The target is a Fido domain-containing protein from Microcystis, or possibly one domain of it: MIEEPKWLSSDAVQVIQETLIARTGGTQGVLNLTLLESTVNKPKFFFQYEPESSIFKLAAAYGYGFVKNHCFCDGNKRIALATVSIFLRKNGYRLNASEAETVTFFLGLAGGLETYEEGFARLTDWIEQYAIKLED

The starting design is a 94-residue minibinder: MLERAARLTLKLLNAARKNGKLSEKEKEELEEVFELIVMLVAMDNKETLKKIREIAEILRKIFIYLKGGMSKEEFDKIYDKMKRKLIKIIKEAQ

Predicted starting complex, target first:
Amino acid sequence: MIEEPKWLSSDAVQVIQETLIARTGGTQGVLNLTLLESTVNKPKFFFQYEPESSIFKLAAAYGYGFVKNHCFCDGNKRIALATVSIFLRKNGYRLNASEAETVTFFLGLAGGLETYEEGFARLTDWIEQYAIKLED
Amino acid sequence: MLERAARLTLKLLNAARKNGKLSEKEKEELEEVFELIVMLVAMDNKETLKKIREIAEILRKIFIYLKGGMSKEEFDKIYDKMKRKLIKIIKEAQ
Repeated sequence: MIEEPKWLSSDAVQVIQETLIARTGGTQGVLNLTLLESTVNKPKFFFQYEPESSIFKLAAAYGYGFVKNHCFCDGNKRIALATVSIFLRKNGYRLNASEAETVTFFLGLAGGLETYEEGFARLTDWIEQYAIKLED
Repeated sequence: MLERAARLTLKLLNAARKNGKLSEKEKEELEEVFELIVMLVAMDNKETLKKIREIAEILRKIFIYLKGGMSKEEFDKIYDKMKRKLIKIIKEAQ
């Protein structure tokens, strides 16, 4: 029996943005709703086409999607980090990386000269390297 | 978790109104509110997300006030509404 991962909703991601902006200032709001919906749904589509996809690849689909897409007025890179972290937690994992290490890695993705496939694979590997399964 | 997040936010709201600033202990409590919000968002429950949005908006108003982006008179005009929202969240979370 293969259990489907627990997905993030568009509403959850919007609340993440609202929370991040409340703390630091900046402009609340969705810049492109259609892009937000497609970005949020992409990991579910990966699972539908490849049910053997690792949880780390699915987390990477959130993170890389939000790093590369400008769905919100502000906070897109931090949203990428938060969606990876929260998706992993929903599914029994946590990232064992410092905030500084994680921020540095995600900034590198945003500015990278890699192809989409290379950047996505690199994020997947990084997540797998730092993810720890939560104990029951 | 929701009840505690709302109770801490209410405490911070009252502190901001009374003192115009947060103590070091209150800044630590603010960090706890953000940690609770992250865990609650992970639950991804529609009713909970709606209440978290209300808490986040109240926190935004508190920060604007503390940074001088809102006068005391403006803050006082919205204080009762914010307080009532937090009290309602606390009661419904019990």

The site centres on the target helix from D11 to T24, with loop residues such as S9 and G25 at its ends and I86, R89 and K90 on another helix. The binder meets it with helices 2 and 3 and the loop between them. All structures and binding effects here are computed, not measured.

Each step makes substitutions in the baseline, the best binder so far, and is compared with it. Substitutions carry forward only when they give a new baseline.

Step 1. In L49F + E57I, both on binder helix 3, the original leucine rests on target D11, A12 and V15, and the glutamate grazes target Q28. True or false: the pair changes binding very little?

Result: False; predicted binding deteriorates, and the binder cannot be placed reliably. The ring may fit the leucine's space poorly, but either substitution could be responsible.

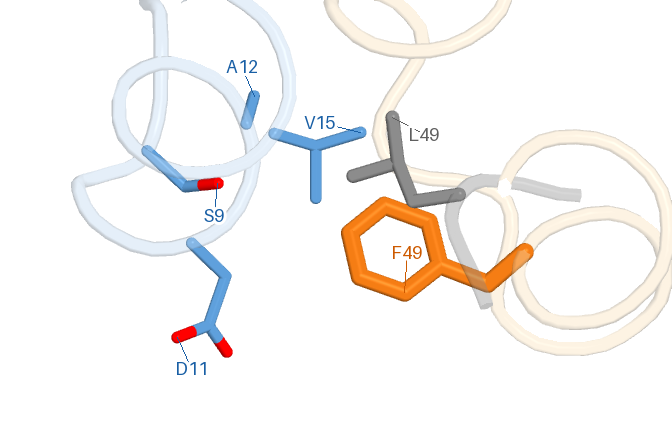
L49F near target S9, D11, A12 and V15, with the old side chain gray, the new one orange and target residues blue. Each close-up shows one of several predicted models, with close polar atoms joined by dashes; the description keeps to bonds found in a majority of the models.

Step 2. L49M + R60E changes the same leucine and a helix 3 arginine that lies against target A22. Is this likely to strengthen binding?

Result: No, it is predicted to weaken it greatly. No dependable complex emerges. Methionine's flexibility may loosen the packing, or the charge reversal may be unfavorable near target E18.

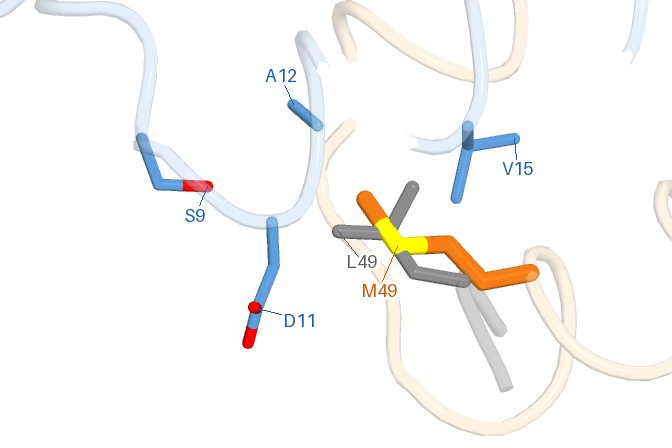
L49M beside target S9, D11, A12 and V15.

Step 3. Binder D44, in the connecting loop, hydrogen-bonds to the backbone and side chain of target S9. After D44F, how well does the binder bind?

Result: Far less well, by prediction, and its position becomes uncertain. A phenyl ring cannot make those hydrogen bonds, which may anchor the loop.

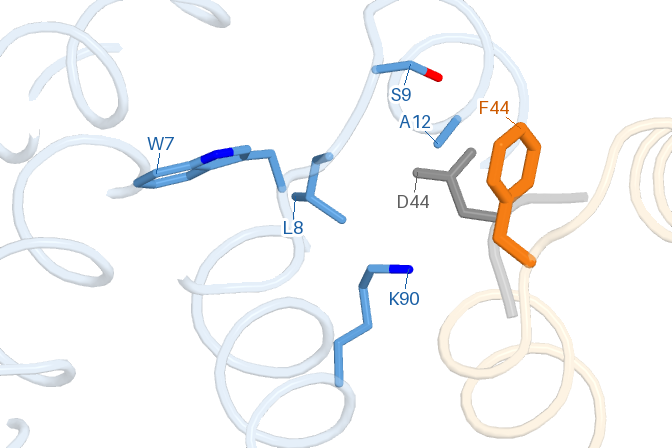
D44F among target W7, L8, S9, A12 and K90.

Step 4. Binder R53, on helix 3, hydrogen-bonds to target Q14, packs against target V15 and E18, and forms a salt bridge with that glutamate. True or false: R53K changes binding very little?

Result: False; computed binding falls sharply, with no trustworthy bound structure. Lysine keeps the charge, so arginine's reach and its flat, hydrogen-bonding guanidinium group probably matter too.

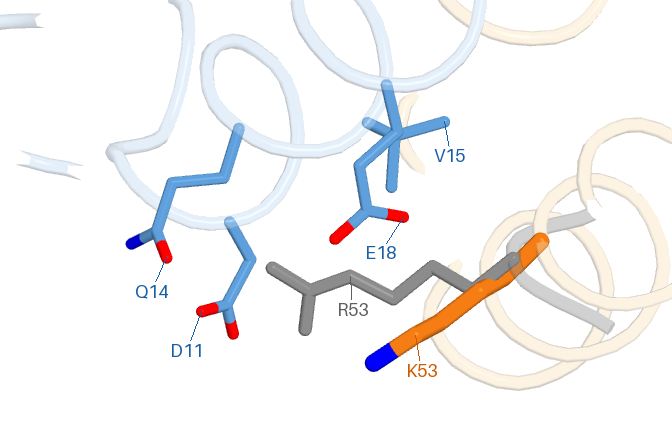
R53K beside target D11, Q14, V15 and E18.

Step 5. L49M + R53E replaces two binder residues that both touch target V15. Is the pair likely to strengthen binding?

Result: No, much weaker binding is expected, and the contacts cannot be assigned. A glutamate facing target E18 could turn attraction into repulsion, although L49M may contribute.

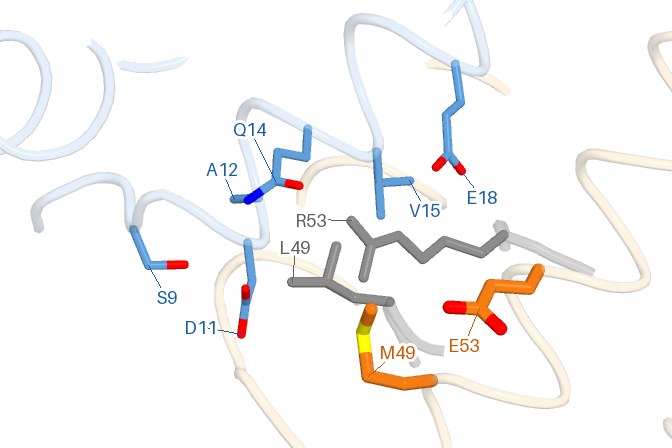
R53E and L49M with target D11, A12, Q14, V15 and E18.

Step 6. R53N puts a short, neutral amide in place of the arginine that reaches target Q14 and E18. How well does the binder bind afterward?

Result: Much less well in the prediction, which settles on no clear arrangement. Asparagine can hydrogen-bond, but it cannot form a salt bridge and probably falls short of these partners.

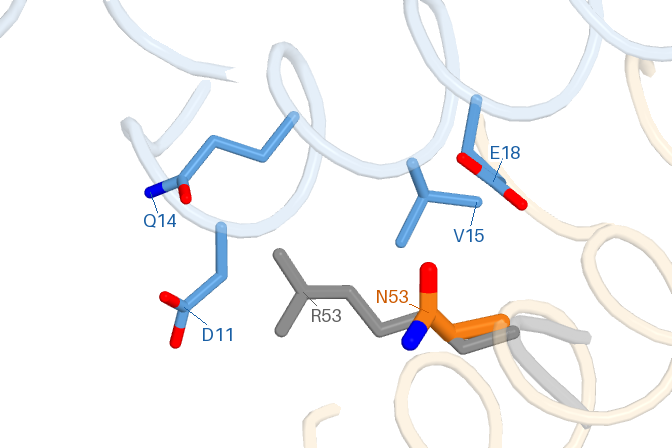
R53N near target D11, Q14, V15 and E18.

Step 7. Binder F34, on helix 2, lies against target T19 and R23. True or false: compared with the baseline, F34E changes binding very little?

Result: True, as modelled, and the baseline stays. E34 forms a salt bridge with target R23 while binder E31 loses its own, so the exchange may bring little net gain. Binder L30 and M39 also pick up contacts with target R23 and R89, respectively.

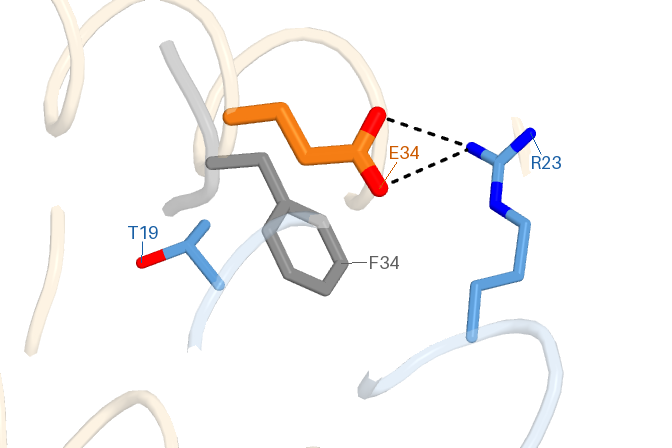
F34E beside target T19 and R23.

Step 8. R53H puts an imidazole ring where arginine meets target Q14, V15 and E18. Is it likely to strengthen binding?

Result: No, a large loss is predicted, and the binding mode is unresolved. Histidine is shorter and mostly uncharged at neutral pH. Like lysine and asparagine, it seems unable to reproduce arginine's combination of length, charge and hydrogen bonding.

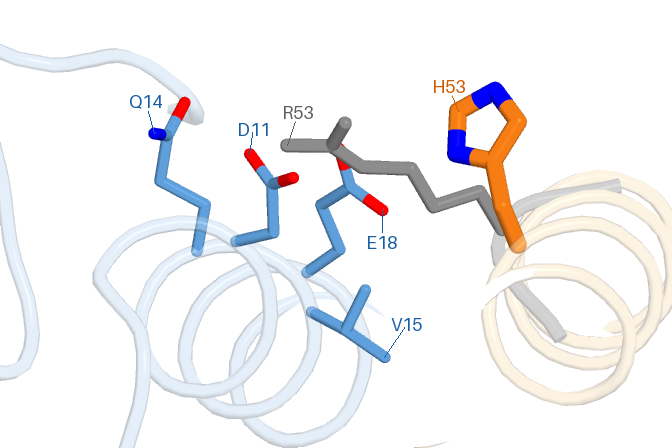
R53H near target D11, Q14, V15 and E18.

Step 9. Binder L49 covers target D11, A12 and V15, and binder R60 touches target A22. After L49K + R60Q, how well does the binder bind?

Result: Far less well than the baseline, as computed, with no reliable placement. A charge against nonpolar target A12 and V15 could be costly. Neither position has been changed alone, however, so the cause stays open.

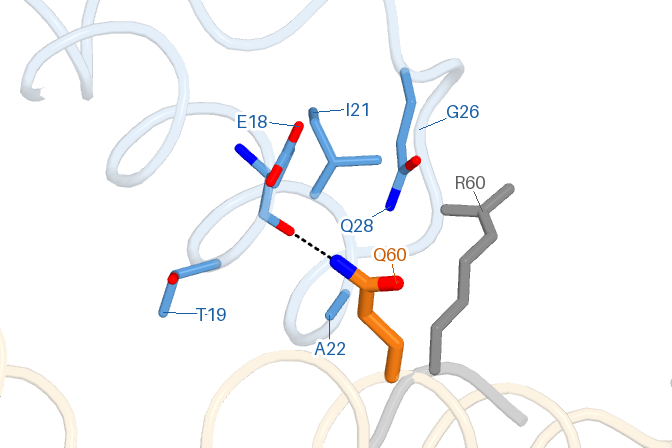
R60Q with target E18, T19, I21, A22, G26 and Q28.

Step 10. Binder V38, on helix 2, touches only target I86. True or false: V38F changes binding very little?

Result: False; predicted binding improves greatly, and V38F enters the baseline. F38 keeps target I86 and also reaches target I16, T19 and L20. The ring probably fills a largely hydrophobic space between the target helices that valine leaves open.

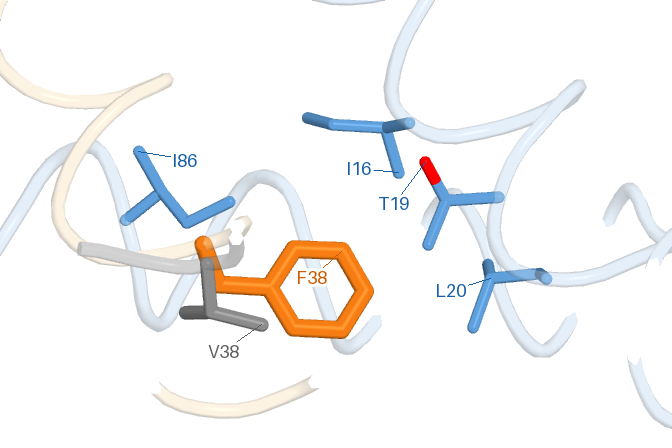
V38F among target I16, T19, L20 and I86.

Step 11. One helical turn along, binder V41 now sits against target A12, V15 and I16. Is V41Y likely to strengthen binding?

Result: No, modelled binding is far weaker, and no convincing complex forms. This spot may already be snug, leaving no room for a large ring with a polar hydroxyl.

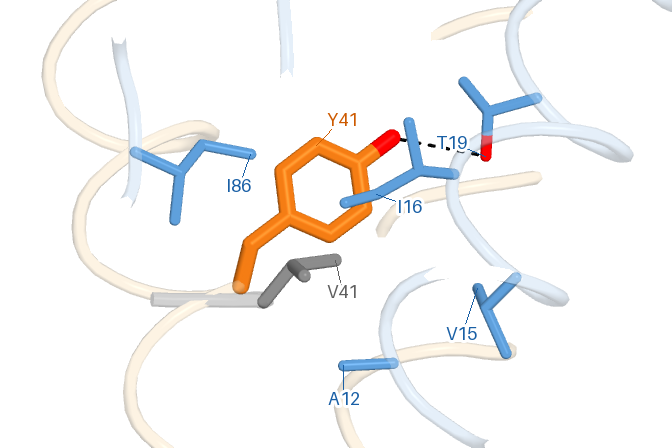
V41Y among target A12, V15, I16, T19 and I86.

Step 12. On binder helix 2, I37 touches target T19, and the backbone of A42 hydrogen-bonds to target K90. After I37L + A42E, how well does the binder bind?

Result: Better than before, by prediction, and both substitutions join the baseline. L37 still touches target T19. E42 keeps the backbone bond, lies along target I86, R89 and K90, and forms a salt bridge with R89. Elsewhere, binder F34 gains target A22, and binder F63 shifts from target A22 and R23 to G25. The salt bridge is a plausible cause, but this step cannot separate the substitutions.

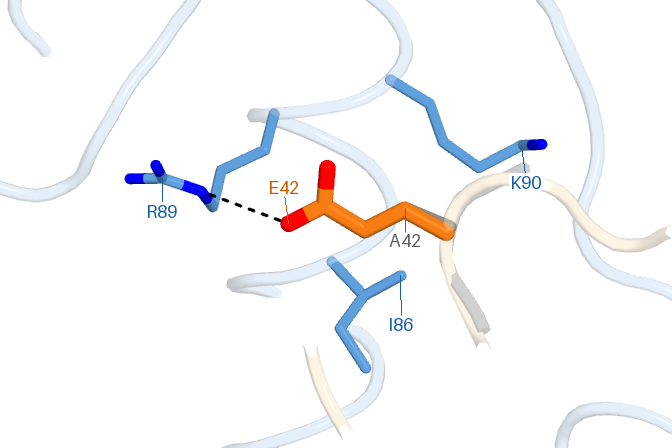
A42E beside target I86, R89 and K90.

Step 13. Binder F34 now spans target T19, A22 and R23. True or false: F34I changes binding very little?

Result: False; computed binding deteriorates. I34 retains only target T19, and new contacts from binder A56, L59 and R60 to target E18, A22 and I21 do not compensate. Since glutamate is tolerated in step 7, reaching target R23 may matter more here than being hydrophobic.

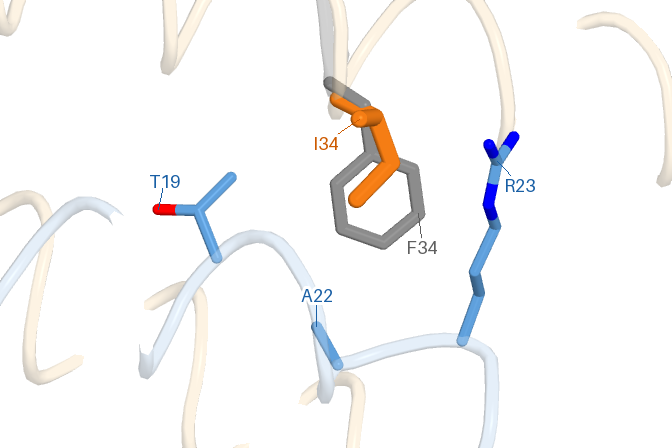
F34I beside target T19, A22 and R23.

Step 14. D44H replaces the loop aspartate bonded to target S9 with a polar ring. Is it likely to strengthen binding?

Result: No, it is expected to weaken it severely, leaving the binder's position in doubt. Together with D44F, this suggests that target S9 suits a compact carboxylate able to engage its backbone and hydroxyl at once.

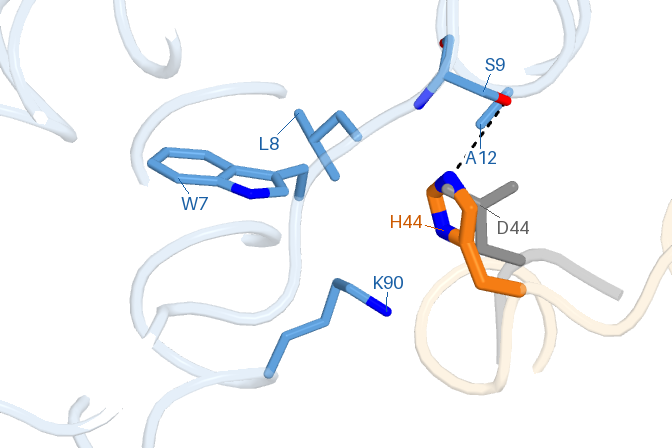
D44H among target W7, L8, S9, A12 and K90.

Step 15. E42Q keeps the approximate shape of the glutamate paired with target R89 but removes its charge. How well does the binder bind afterward?

Result: Less well, according to the prediction. Q42 still touches target R89 and K90 and keeps the backbone bond, but loses the salt bridge and the contact with target I86. Binder E57 gains a hydrogen bond to target Q28, and binder R60 and F63 reach target G25 and R23. The decline despite these additions supports a role for the negative charge.

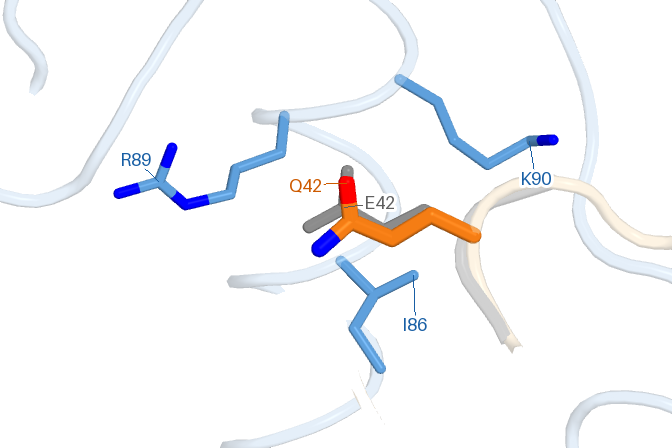
E42Q beside target I86, R89 and K90.

Step 16. Binder F63, on helix 3, rests on target G25, just past the end of the central helix. True or false: F63R changes binding very little?

Result: False; modelled binding improves, and F63R joins the baseline. R63 hydrogen-bonds to the backbone of target R23 and T24 and lies against target T24 and G25. A helix's C-terminal end exposes carbonyl oxygens, which arginine probably caps in a way phenylalanine cannot.

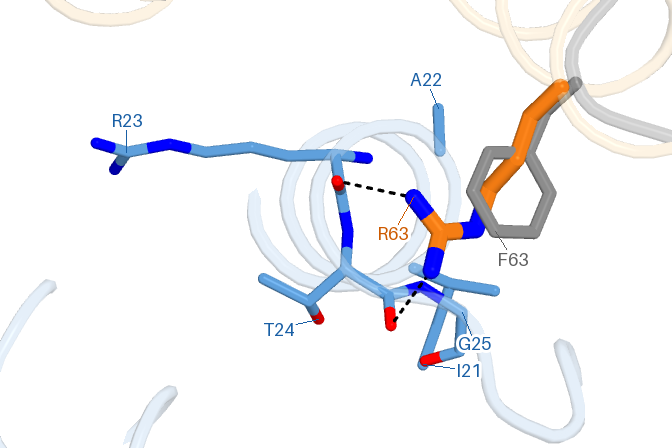
F63R with target I21, A22, R23, T24 and G25.

Step 17. F34Y + I52L changes the ring over target T19, A22 and R23 and a helix 3 isoleucine touching target V15. Is the pair likely to strengthen binding?

Result: No, it is predicted to be about neutral, so the baseline stays. Y34 loses target T19, keeps A22 and R23, and hydrogen-bonds to the A22 backbone. L52 still touches target V15. Binder V41 and E42 gain contacts with target V15 and I86, and binder R53 forms a salt bridge with target D11. The contacts do not explain why these additions bring no clear gain.

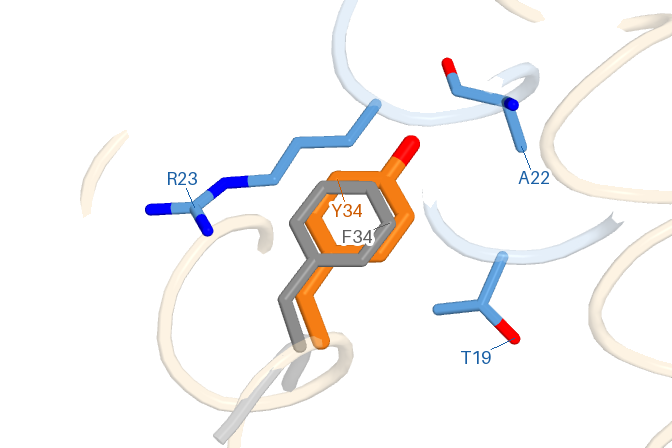
F34Y beside target T19, A22 and R23.

The best design of the series carries I37L + V38F + A42E + F63R and is predicted to bind far better than the start: MLERAARLTLKLLNAARKNGKLSEKEKEELEEVFELLFMLVEMDNKETLKKIREIAEILRKIRIYLKGGMSKEEFDKIYDKMKRKLIKIIKEAQ

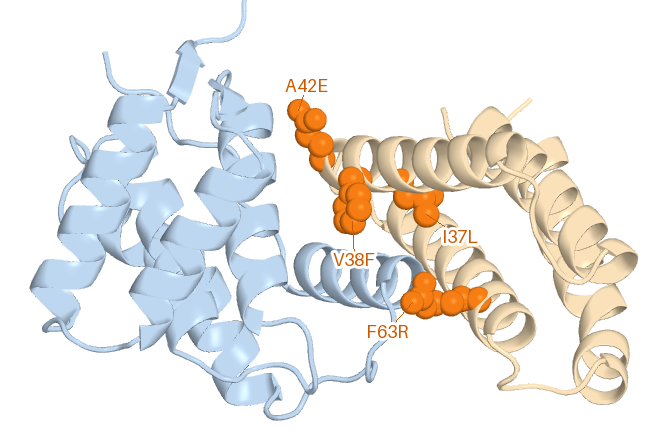
The final complex, with the target pale blue, the binder pale orange and side chains that differ from the start as orange spheres.

Against this target, the predictions favor a hydrophobic centre with specific polar contacts around it. In the centre, they favor phenylalanine at binder position 38, against target T19 and L20, beside a small valine at 41. Aliphatic binder residues at 37, 49 and 52 cover target T19 and V15, though none is tested alone. Position 34 appears to accept varied side chains that reach target R23.

Around that centre, the predictions favor binder D44 for target S9, binder R53 for target Q14 and E18, binder E42 for target R89, and binder R63 for the backbone at the end of the target helix. They argue against replacing R53, even with lysine, and against rings at 41 or 44, isoleucine at 34 and removing the charge at 42.